The target is Enhancer of translation termination 1 (ETT1) from Yarrowia lipolytica.

Target sequence: MAKRPLGLNKANKSKKKKLDSAEKAEKAVAKEISPENDESAEPAPALTLDADEEDDMGQLESLYKNWTSSERDSPRILHGVVHECDSLLQKAKGEGLPARFHEIYAASLLDLAEFADKKKPVKKKKVKSDDVAPETSDMFVDAALERVETGLEQYPEDAGLLFVKSRALKQDIDEKMSAVSKEERKETAKKMISQLNKILEVFKLAQKHASTVTPAQLDVVEELIELSGALESVVKQSDISETTLVACEKFYNEILASEKDENTVKKAHRGVGTCKMIVADSLLDLLDDDDEDNDDTVELAKKNLKAAIEHFQKSETDEDGEFMVTLAETMIQYGNLFETESDDQKKWYGEAVKRLRQAQRLGVGKYDEMILELEDD

Starting minibinder: SKERIRELMKKLLKLLERIEQLAEKIEELAKEGDPETVRELAIKIQELEYRLMLLAFKILRLKRHGSPEEVEELEQEIERLEDEIQKLEEELEQLSKE

Folding the sequences together gives this model.
Amino acid sequence: MAKRPLGLNKANKSKKKKLDSAEKAEKAVAKEISPENDESAEPAPALTLDADEEDDMGQLESLYKNWTSSERDSPRILHGVVHECDSLLQKAKGEGLPARFHEIYAASLLDLAEFADKKKPVKKKKVKSDDVAPETSDMFVDAALERVETGLEQYPEDAGLLFVKSRALKQDIDEKMSAVSKEERKETAKKMISQLNKILEVFKLAQKHASTVTPAQLDVVEELIELSGALESVVKQSDISETTLVACEKFYNEILASEKDENTVKKAHRGVGTCKMIVADSLLDLLDDDDEDNDDTVELAKKNLKAAIEHFQKSETDEDGEFMVTLAETMIQYGNLFETESDDQKKWYGEAVKRLRQAQRLGVGKYDEMILELEDD
Amino acid sequence: SKERIRELMKKLLKLLERIEQLAEKIEELAKEGDPETVRELAIKIQELEYRLMLLAFKILRLKRHGSPEEVEELEQEIERLEDEIQKLEEELEQLSKE
Repeated sequence: MAKRPLGLNKANKSKKKKLDSAEKAEKAVAKEISPENDESAEPAPALTLDADEEDDMGQLESLYKNWTSSERDSPRILHGVVHECDSLLQKAKGEGLPARFHEIYAASLLDLAEFADKKKPVKKKKVKSDDVAPETSDMFVDAALERVETGLEQYPEDAGLLFVKSRALKQDIDEKMSAVSKEERKETAKKMISQLNKILEVFKLAQKHASTVTPAQLDVVEELIELSGALESVVKQSDISETTLVACEKFYNEILASEKDENTVKKAHRGVGTCKMIVADSLLDLLDDDDEDNDDTVELAKKNLKAAIEHFQKSETDEDGEFMVTLAETMIQYGNLFETESDDQKKWYGEAVKRLRQAQRLGVGKYDEMILELEDD
Repeated sequence: SKERIRELMKKLLKLLERIEQLAEKIEELAKEGDPETVRELAIKIQELEYRLMLLAFKILRLKRHGSPEEVEELEQEIERLEDEIQKLEEELEQLSKE
């Protein structure tokens, strides 16, 4: 009778670690591809030989579609897109380019930043290092912000530009946080916190001018949630992070009220569930062993976890084993808050076991030991 | 002061339960109600839940460093939220009478 609940810290750490590790591993592999190698100096330009000015944007769109429909692991495609953007910019002398041109250009620069090296401290100003002109990730993000602002001067309400602006602003915070010393991190994070709601407001303005929101566009909101957690861990001022978290949840609920696309709706349900789960974690982290008020805080956490499970269930599919694990972990956390061996605890552990078995059938993870523990009573 | 903070959290939990009941009633109304009216009510419910969750974190932090002035401000906000929830409950009752 091991009657100790499976620890909330264990489940929480496992979930956060798994999500962060998978995402970072994929991006790290893509980052190994150097964008400045031009051993392939010849092949791609053939796509830009069309002389018709109306076809210039058509050629740019085609190049960009090659990138967006690919596995996004070849920066050579992005270099082709940026080269075409540079050519069009010179040809037009900066005049008369449509909002879509600026959008593609800025988005491509942001995507290139993920393949670039991080900025390093410079000891001597204006030191010329060889004939190499390396471009760092922060320089790509800065260039993207400049391009977006140039586009917005001419097209201030363009939804595509505003969506890219929200991406660029979020990525700019990442660059600033990665570039500072350990001693400067806390002060820099405090400065960046004031930008979190600004980024969400830019995204909301984009949505106001758009006819719909795609699942891919919602990635920025998910990234804002992750960023708020990262800044909170540095600053230790949780009320700022919770304000952003609650604002993101509110926004996902607005999406649920207005959008009809099945994949967008499912992503918004997962967004609400994630927010509620993080709220529950934050509440439980505030528990004080000496405080007689813990029951009320635990009850509030239970309400959030139940709601998270309900939202996750509305977005559940038979094909997503990774999400089955996320849902199972949430069910275990919820079950841990009930009395040991209660009917409710057994119910929710049973629901979690179902998902863990399904995930294993899909080749996601090995949960035999955890299943035995959950069924051991 | 600790007693007042405890009472604030208990009131907040009761208000959240009333919001859950409102959300269920709005969901039922969505089957046959005017779509614009249902959307407006859903937005109001989400705003109230938003304010209550922010208030929950403020209450929990007062356990550590709360002043009497801060506790009084939160008590007043809880009363305002309760009044808004009551108005919404009355609005939904009128709509359910057909």

All structures and binding outcomes here were predicted by computation, not measured.

## Round 1: I43L + K58R

Binder residues I43 and K58, both on helix 2, began without a steady contact on the target (whose residues are the ones numbered above 200 here). With I43L + K58R, the binder's predicted hold was neither tighter nor looser, so the starting design remained the current lead.

L43 reached the target's A257, while R58 found no lasting partner. Elsewhere, binder M53 lost its contact with L300.

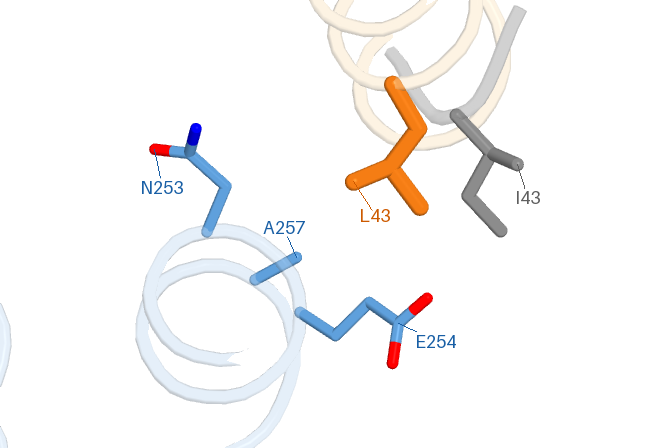
I43L near N253, E254 and A257, with the old side chain gray, the new one orange and target residues blue. Throughout, dashed lines are the polar contacts of just the one model drawn; only those that persist from model to model count as bonds in the text.

## Round 2: I43L

Next came I43L alone, again replacing an isoleucine with no steady partner. The computed verdict was a slight gain, and this became the current lead.

L43 rested against the target's E254. Leucine branches farther from the backbone than isoleucine and generally suits a helix better, either of which may have helped. The contacts do not explain why the benefit vanished alongside K58R.

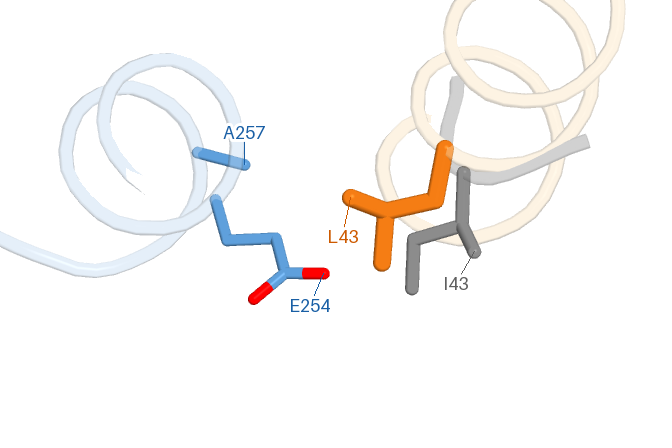
I43L beside target residues E254 and A257.

## Round 3: M9L

On helix 1, M9L replaced a methionine that lay against the target's D296. No net effect on predicted binding followed, and M9 stayed.

L9 touched D296 too, suggesting that either hydrophobic side chain could supply this modest contact.

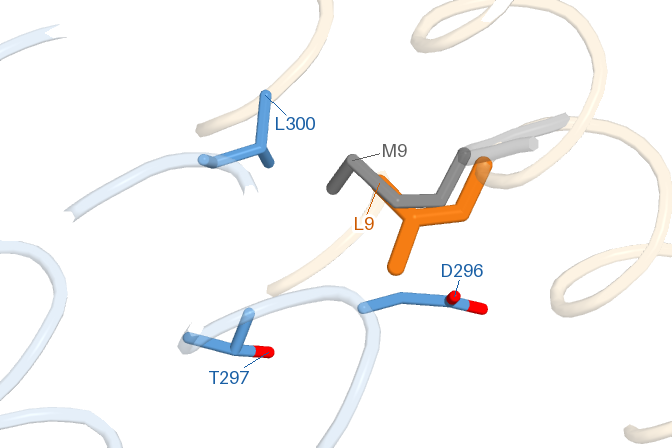
M9L with target residues D296, T297 and L300.

## Round 4: L54Y

L54Y put a larger, more polar side chain on helix 2, where leucine had touched the target's V246. Binding was predicted to improve on the current lead, and the mutation was kept.

Y54 itself only grazed D239 and I240. The benefit may have arisen elsewhere: binder M9 and L16 gained contacts with L300 and K303, respectively, and E27 formed a salt bridge with K314.

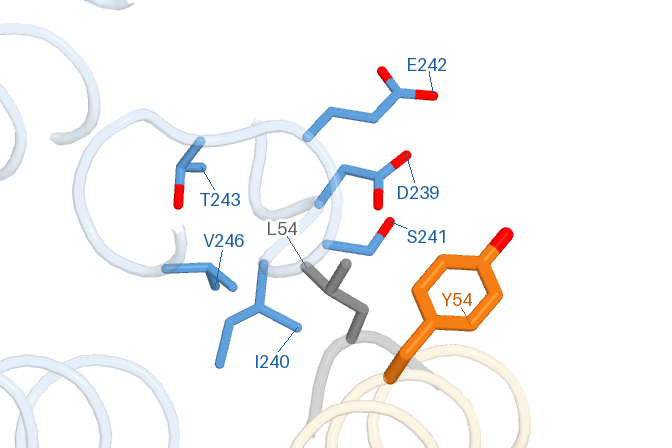
L54Y among target residues D239 to T243 and V246.

## Round 5: A42E + Y54L

On helix 2, A42 had no steady target contact, and Y54 skimmed D239 and I240. Following A42E + Y54L, the modelled complex showed impaired binding, and the pair was dropped.

E42 found no partner, and L54 returned to V246. The contacts that M9, L16 and E27 had just gained disappeared, which may account for the loss, although a cost from the added charge cannot be excluded.

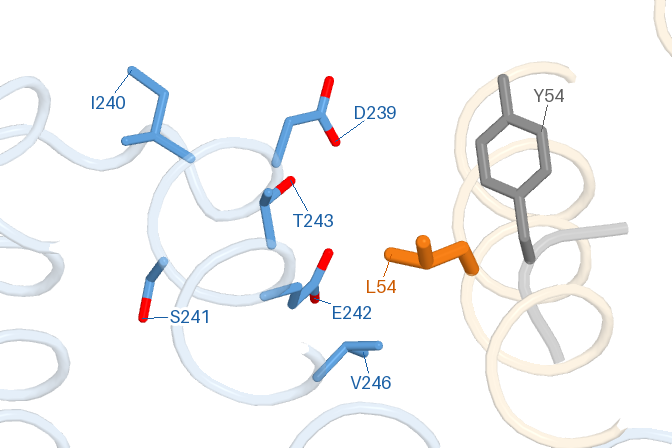
Y54L near target residues D239, I240 and V246.

## Round 6: Y54L + A56V

Y54L + A56V removed the same lightly engaged tyrosine and enlarged a helix 2 alanine that touched the target's L300. The predicted hold became looser, leaving the current lead in place.

L54 met T243 and V246, and V56 still touched L300, but the binder shifted and its M9 lost both D296 and L300. Valine's extra bulk may have fitted poorly, though the blame cannot be assigned to one mutation.

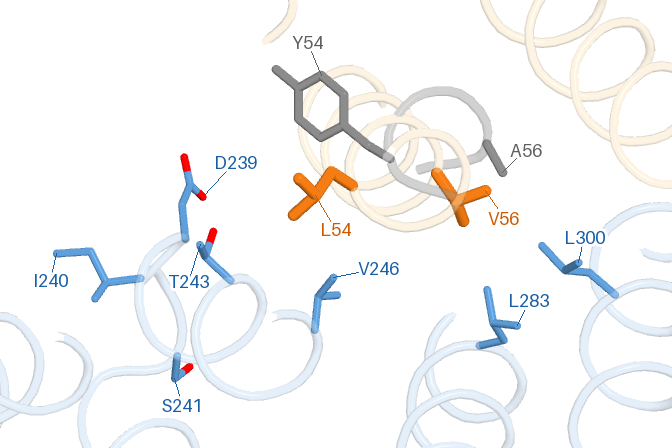
Y54L + A56V with target residues including T243, V246, L283 and L300.

## Round 7: Y50F + Y54L

Y50F + Y54L replaced two helix 2 tyrosines. Y54 brushed D239 and I240, while Y50 lay against V246, E249 and K250, hydrogen bonding to N253 and the backbone of E249 and K250. The computed verdict was a gain, giving a new current lead.

F50 settled among L245, V246, E249, C275, K276 and V279, and L54 met I240, E242 and V279. Losing the hydroxyl plausibly helped ring 50 occupy this more hydrophobic patch, offsetting the lost hydrogen bonds.

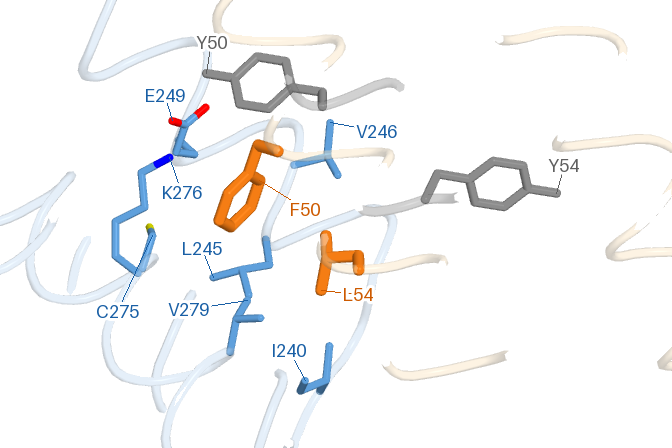
Y50F + Y54L with target residues I240, L245, V246, E249, C275, K276 and V279.

## Round 8: E49D + F50Y

E49D + F50Y shortened a helix 2 glutamate that had no steady contact and restored the hydroxyl to the ring nestled by C275 and V279. A large impairment in predicted binding followed, and neither mutation was kept.

Y50 hydrogen bonded to the backbone of V246 but lost C275, K276 and V279. D49 formed a salt bridge with K276, yet also sat near the negatively charged E249. Both lost packing and charge repulsion may have contributed.

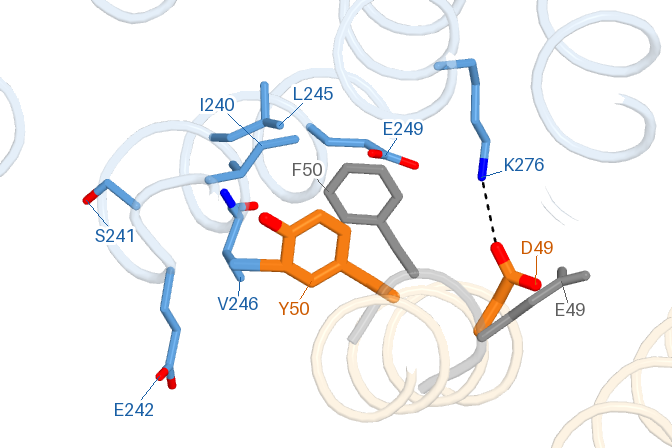
E49D + F50Y near target residues L245, V246, E249 and K276.

## Round 9: E49Q + F50Y

E49Q + F50Y made the same change to the well-packed ring, this time neutralizing the unengaged E49. Binding was predicted to weaken relative to the current lead, which was retained.

Q49 made no steady contact, the binder moved, and Y50 lay against V246, A247 and K250. With no charge at position 49, repulsion there could not explain this loss, making the ring's departure from its patch a likelier cause.

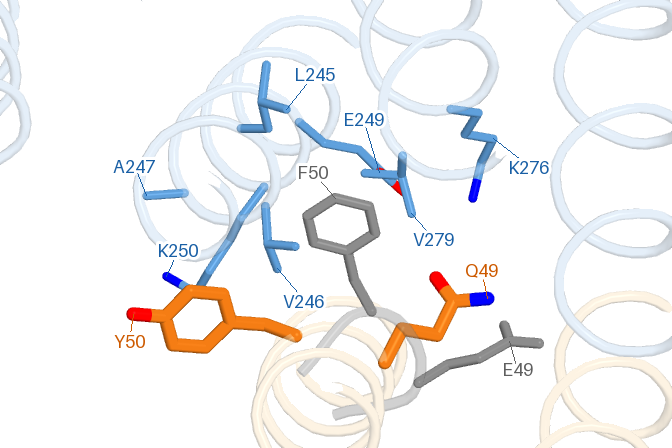
E49Q + F50Y near target residues V246, A247, K250 and V279.

## Round 10: R64W

On helix 2, R64 touched the target's L286 and hydrogen bonded to its backbone. Following R64W, the modelled complex showed essentially unchanged binding, so arginine stayed.

W64 kept the L286 contact without the hydrogen bond. Its large ring found no additional partner, which may be why the bulk brought no benefit.

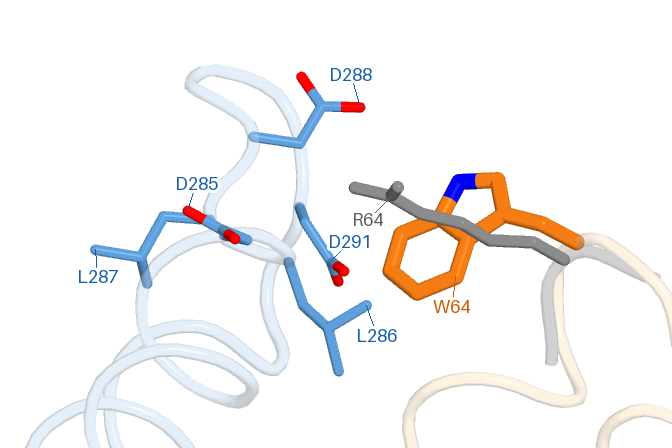
R64W beside target residues D285 to D288 and D291.

## Round 11: L13F + F50Y

On helix 1, L13 only brushed D296 and L300, while F50 on helix 2 occupied the patch around L245, C275 and V279. With L13F + F50Y, the predicted hold grew tighter, and both mutations entered the current lead.

F13 pressed against D296, E299 and L300. This time Y50 kept all of phenylalanine's contacts and added a hydrogen bond to the backbone of C275. Tyrosine could therefore fit the patch, perhaps because F13 supported a suitable binding orientation.

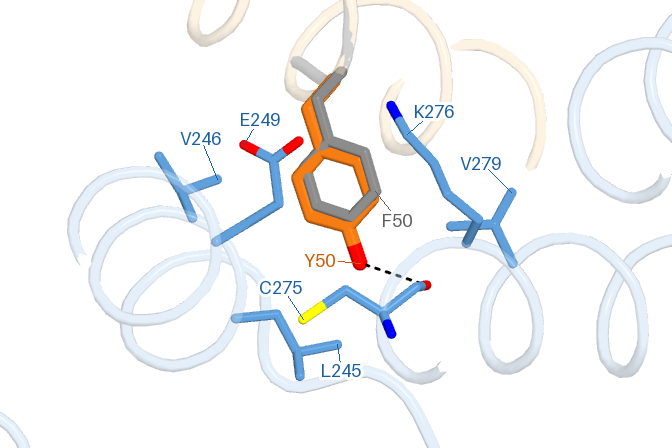
F50Y among target residues L245, V246, E249, C275, K276 and V279.

## Round 12: M9F + F13L

M9F + F13L moved the aromatic ring one turn along helix 1. M9 had grazed D296 and L300, while F13 covered D296, E299 and L300. The computed verdict was a large loss, and the pair was discarded.

F9 met D296 and T297, and L13 kept D296 and L300. The binder shifted, costing Y50 its L245 contact and its hydrogen bond to C275. A ring at position 9 apparently could not substitute for one at 13.

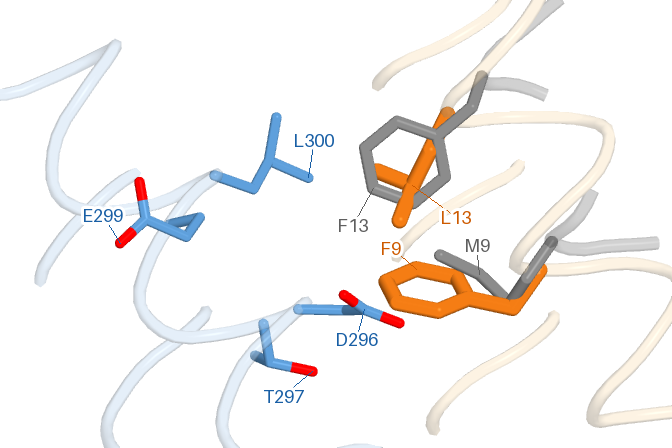
M9F + F13L with target residues D296, T297, E299 and L300.

## Round 13: L12I + F13L

L12I + F13L changed neighbors on helix 1: L12, in slight contact with L300, and F13, against D296, E299 and L300. What followed was a severe impairment in predicted binding, so the current lead stood.

I12 had no steady contact, although L13 retained the ring's partners and added K303. The binder again moved, and Y50 lost L245 and its C275 hydrogen bond, suggesting that changes on one helix could unsettle the other.

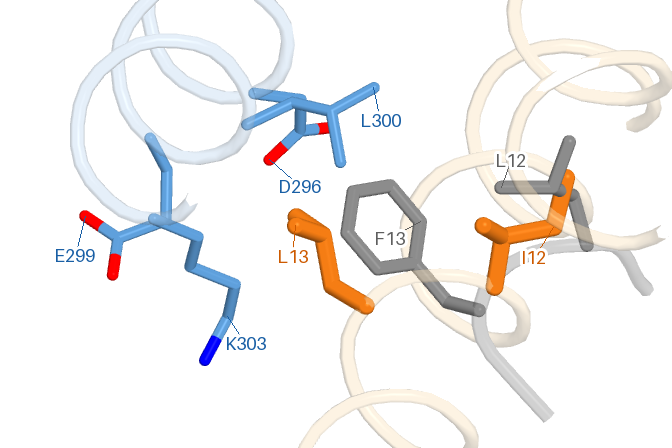
L12I + F13L with target residues D296, E299, L300 and K303.

## Round 14: F13L + E40R + K44R

F13L + E40R + K44R removed the ring from D296, E299 and L300 and changed two helix 2 residues with no steady target contact. Predicted binding was far weaker than for the current lead, and all three were dropped.

Neither arginine engaged the target. L13 touched the same residues as F13, but Y50 came away from L245 and C275, again a plausible source of the loss.

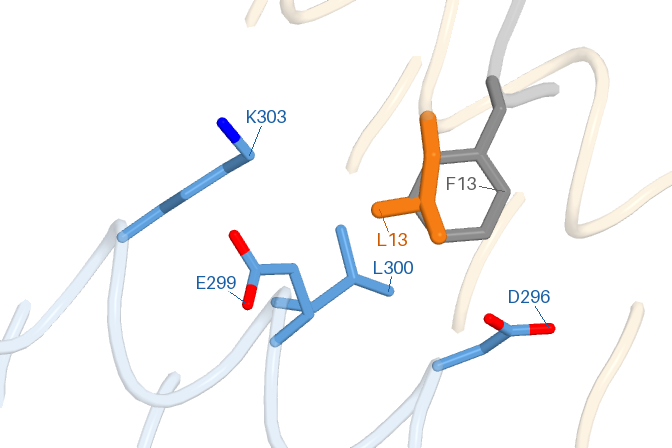
F13L beside target residues D296, E299, L300 and K303.

## Round 15: F13L + A42M

F13 lay against D296, E299 and L300, whereas A42 had no lasting partner. Following F13L + A42M, the modelled complex showed greatly impaired binding, and the current lead was unchanged.

M42 made no steady contact, while L13 added K303 to the ring's former partners. The binder shifted and Y50 lost the same anchoring contacts, reinforcing the idea that tyrosine's place by C275 depended on F13.

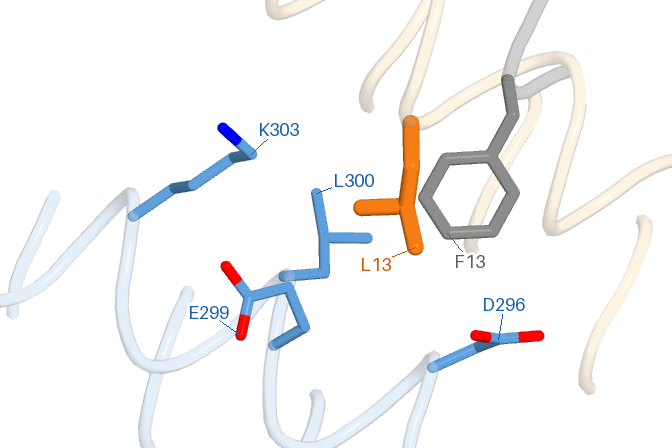
F13L near target residues D296, E299, L300 and K303.

## Round 16: F13L + L43F

F13L + L43F took the ring away from D296, E299 and L300 and placed one where L43 touched N253, E254 and A257. The predicted hold became much looser, and the pair was set aside.

L13 kept D296 and L300, but F43 merely skimmed E254. The binder moved, and Y50 again lost its C275 hydrogen bond. Phenylalanine seemed a poorer fit at 43, though its effect was entangled with that of F13L.

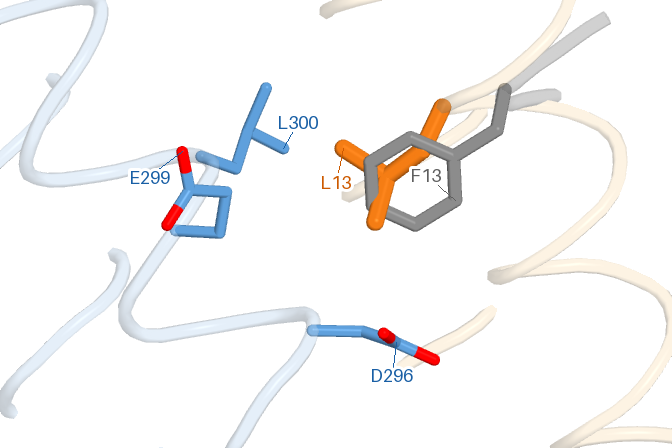
F13L with target residues D296, E299 and L300.

## Round 17: F13L + Q46N

F13L + Q46N removed the ring from D296, E299 and L300 and shortened a helix 2 glutamine that touched N253. The computed verdict was a gain, and this became the current lead.

N46 sat against K250 and N253, hydrogen bonding to N253 and the backbone of K250. L13 touched D296, E299, L300 and K303. As the binder shifted, Y50 traded L245 and E249 for A247, and E49 formed a salt bridge with K276 despite nearing E249. The shorter amide probably stabilized an arrangement that did not need F13.

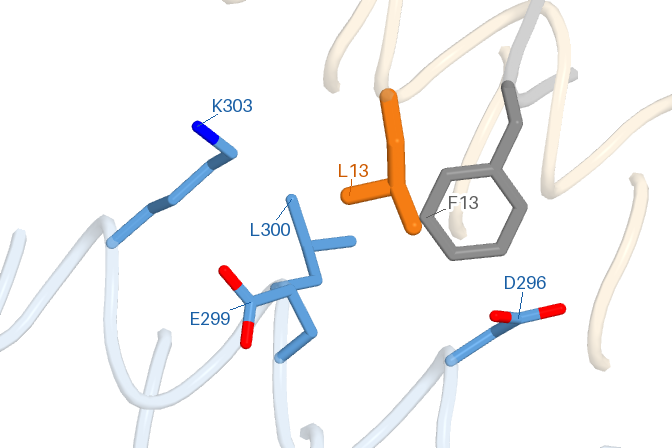
F13L alongside target residues D296, E299, L300 and K303.

## Round 18: M9I + N46Q

M9I + N46Q replaced the methionine touching D296 and lengthened the amide bonded to K250 and N253. A large impairment in predicted binding followed, and neither mutation was kept.

I9 still touched D296. Q46 retained a hydrogen bond to N253 but lost K250 entirely, and binder L43 and Y50 lost A257 and A247, respectively. This suggests that amide length mattered, although isoleucine at 9 may have shared the blame.

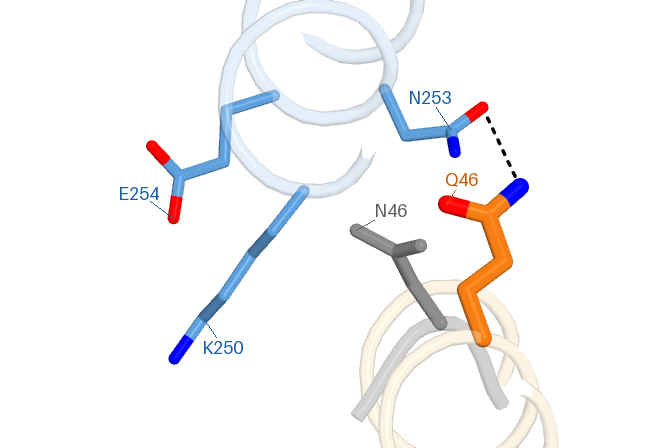
N46Q with target residues K250, N253 and E254.

## The final design

The best design came from round 17. It was predicted to bind far better than the start, with a confidently modelled interface. Only I43L + Q46N separated the two, since the mutations accepted at positions 13, 50 and 54 had all been reversed.

Final sequence: SKERIRELMKKLLKLLERIEQLAEKIEELAKEGDPETVRELALKINELEYRLMLLAFKILRLKRHGSPEEVEELEQEIERLEDEIQKLEEELEQLSKE

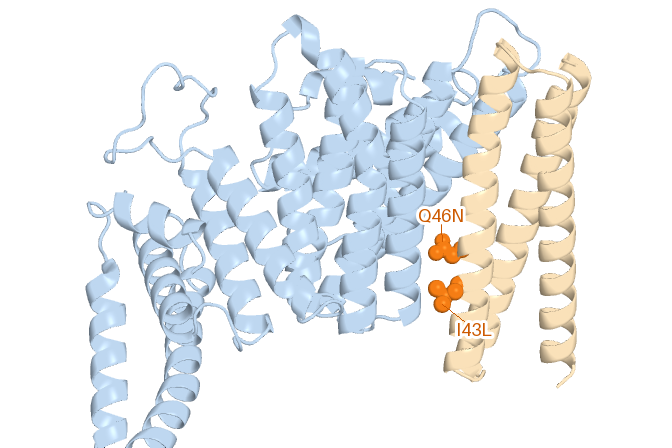
The final complex, with the target pale blue, the binder pale orange and the side chains changed from the start as orange spheres.

## What ETT1 wants from a binder

The predictions favor a hydrophobic face on binder helix 2, with Y50, M53 and L54 around the target's V246, F57 against V279, L283 and L286, and L60 beside L286. On helix 1, M9 and L13 cover the area around D296 and L300. Salt bridges border this face, joining binder E17 and E20 to K303, E47 to K250, R61 to D239 and E242, and K63 to D293. Many of these positions were never mutated, so their roles rest on modelled contacts alone.

Among the positions varied, the predictions favor leucine at 43, against E254 and A257, and asparagine at 46, which can hydrogen bond to both N253 and the K250 backbone. The ring at 50 depends on context: phenylalanine reached the patch by C275 with leucine at 13, whereas tyrosine stayed there only alongside F13.

They disfavor removing F13 from that arrangement without compensation such as N46. Aspartate at 49 near the target's E249, extra bulk at 43 or 56, and phenylalanine or isoleucine at 9 also deserve caution, though each was tried only in combination. Mutations at 40, 42, 44 and 58, which made no steady target contact, showed no predicted benefit in the combinations tried.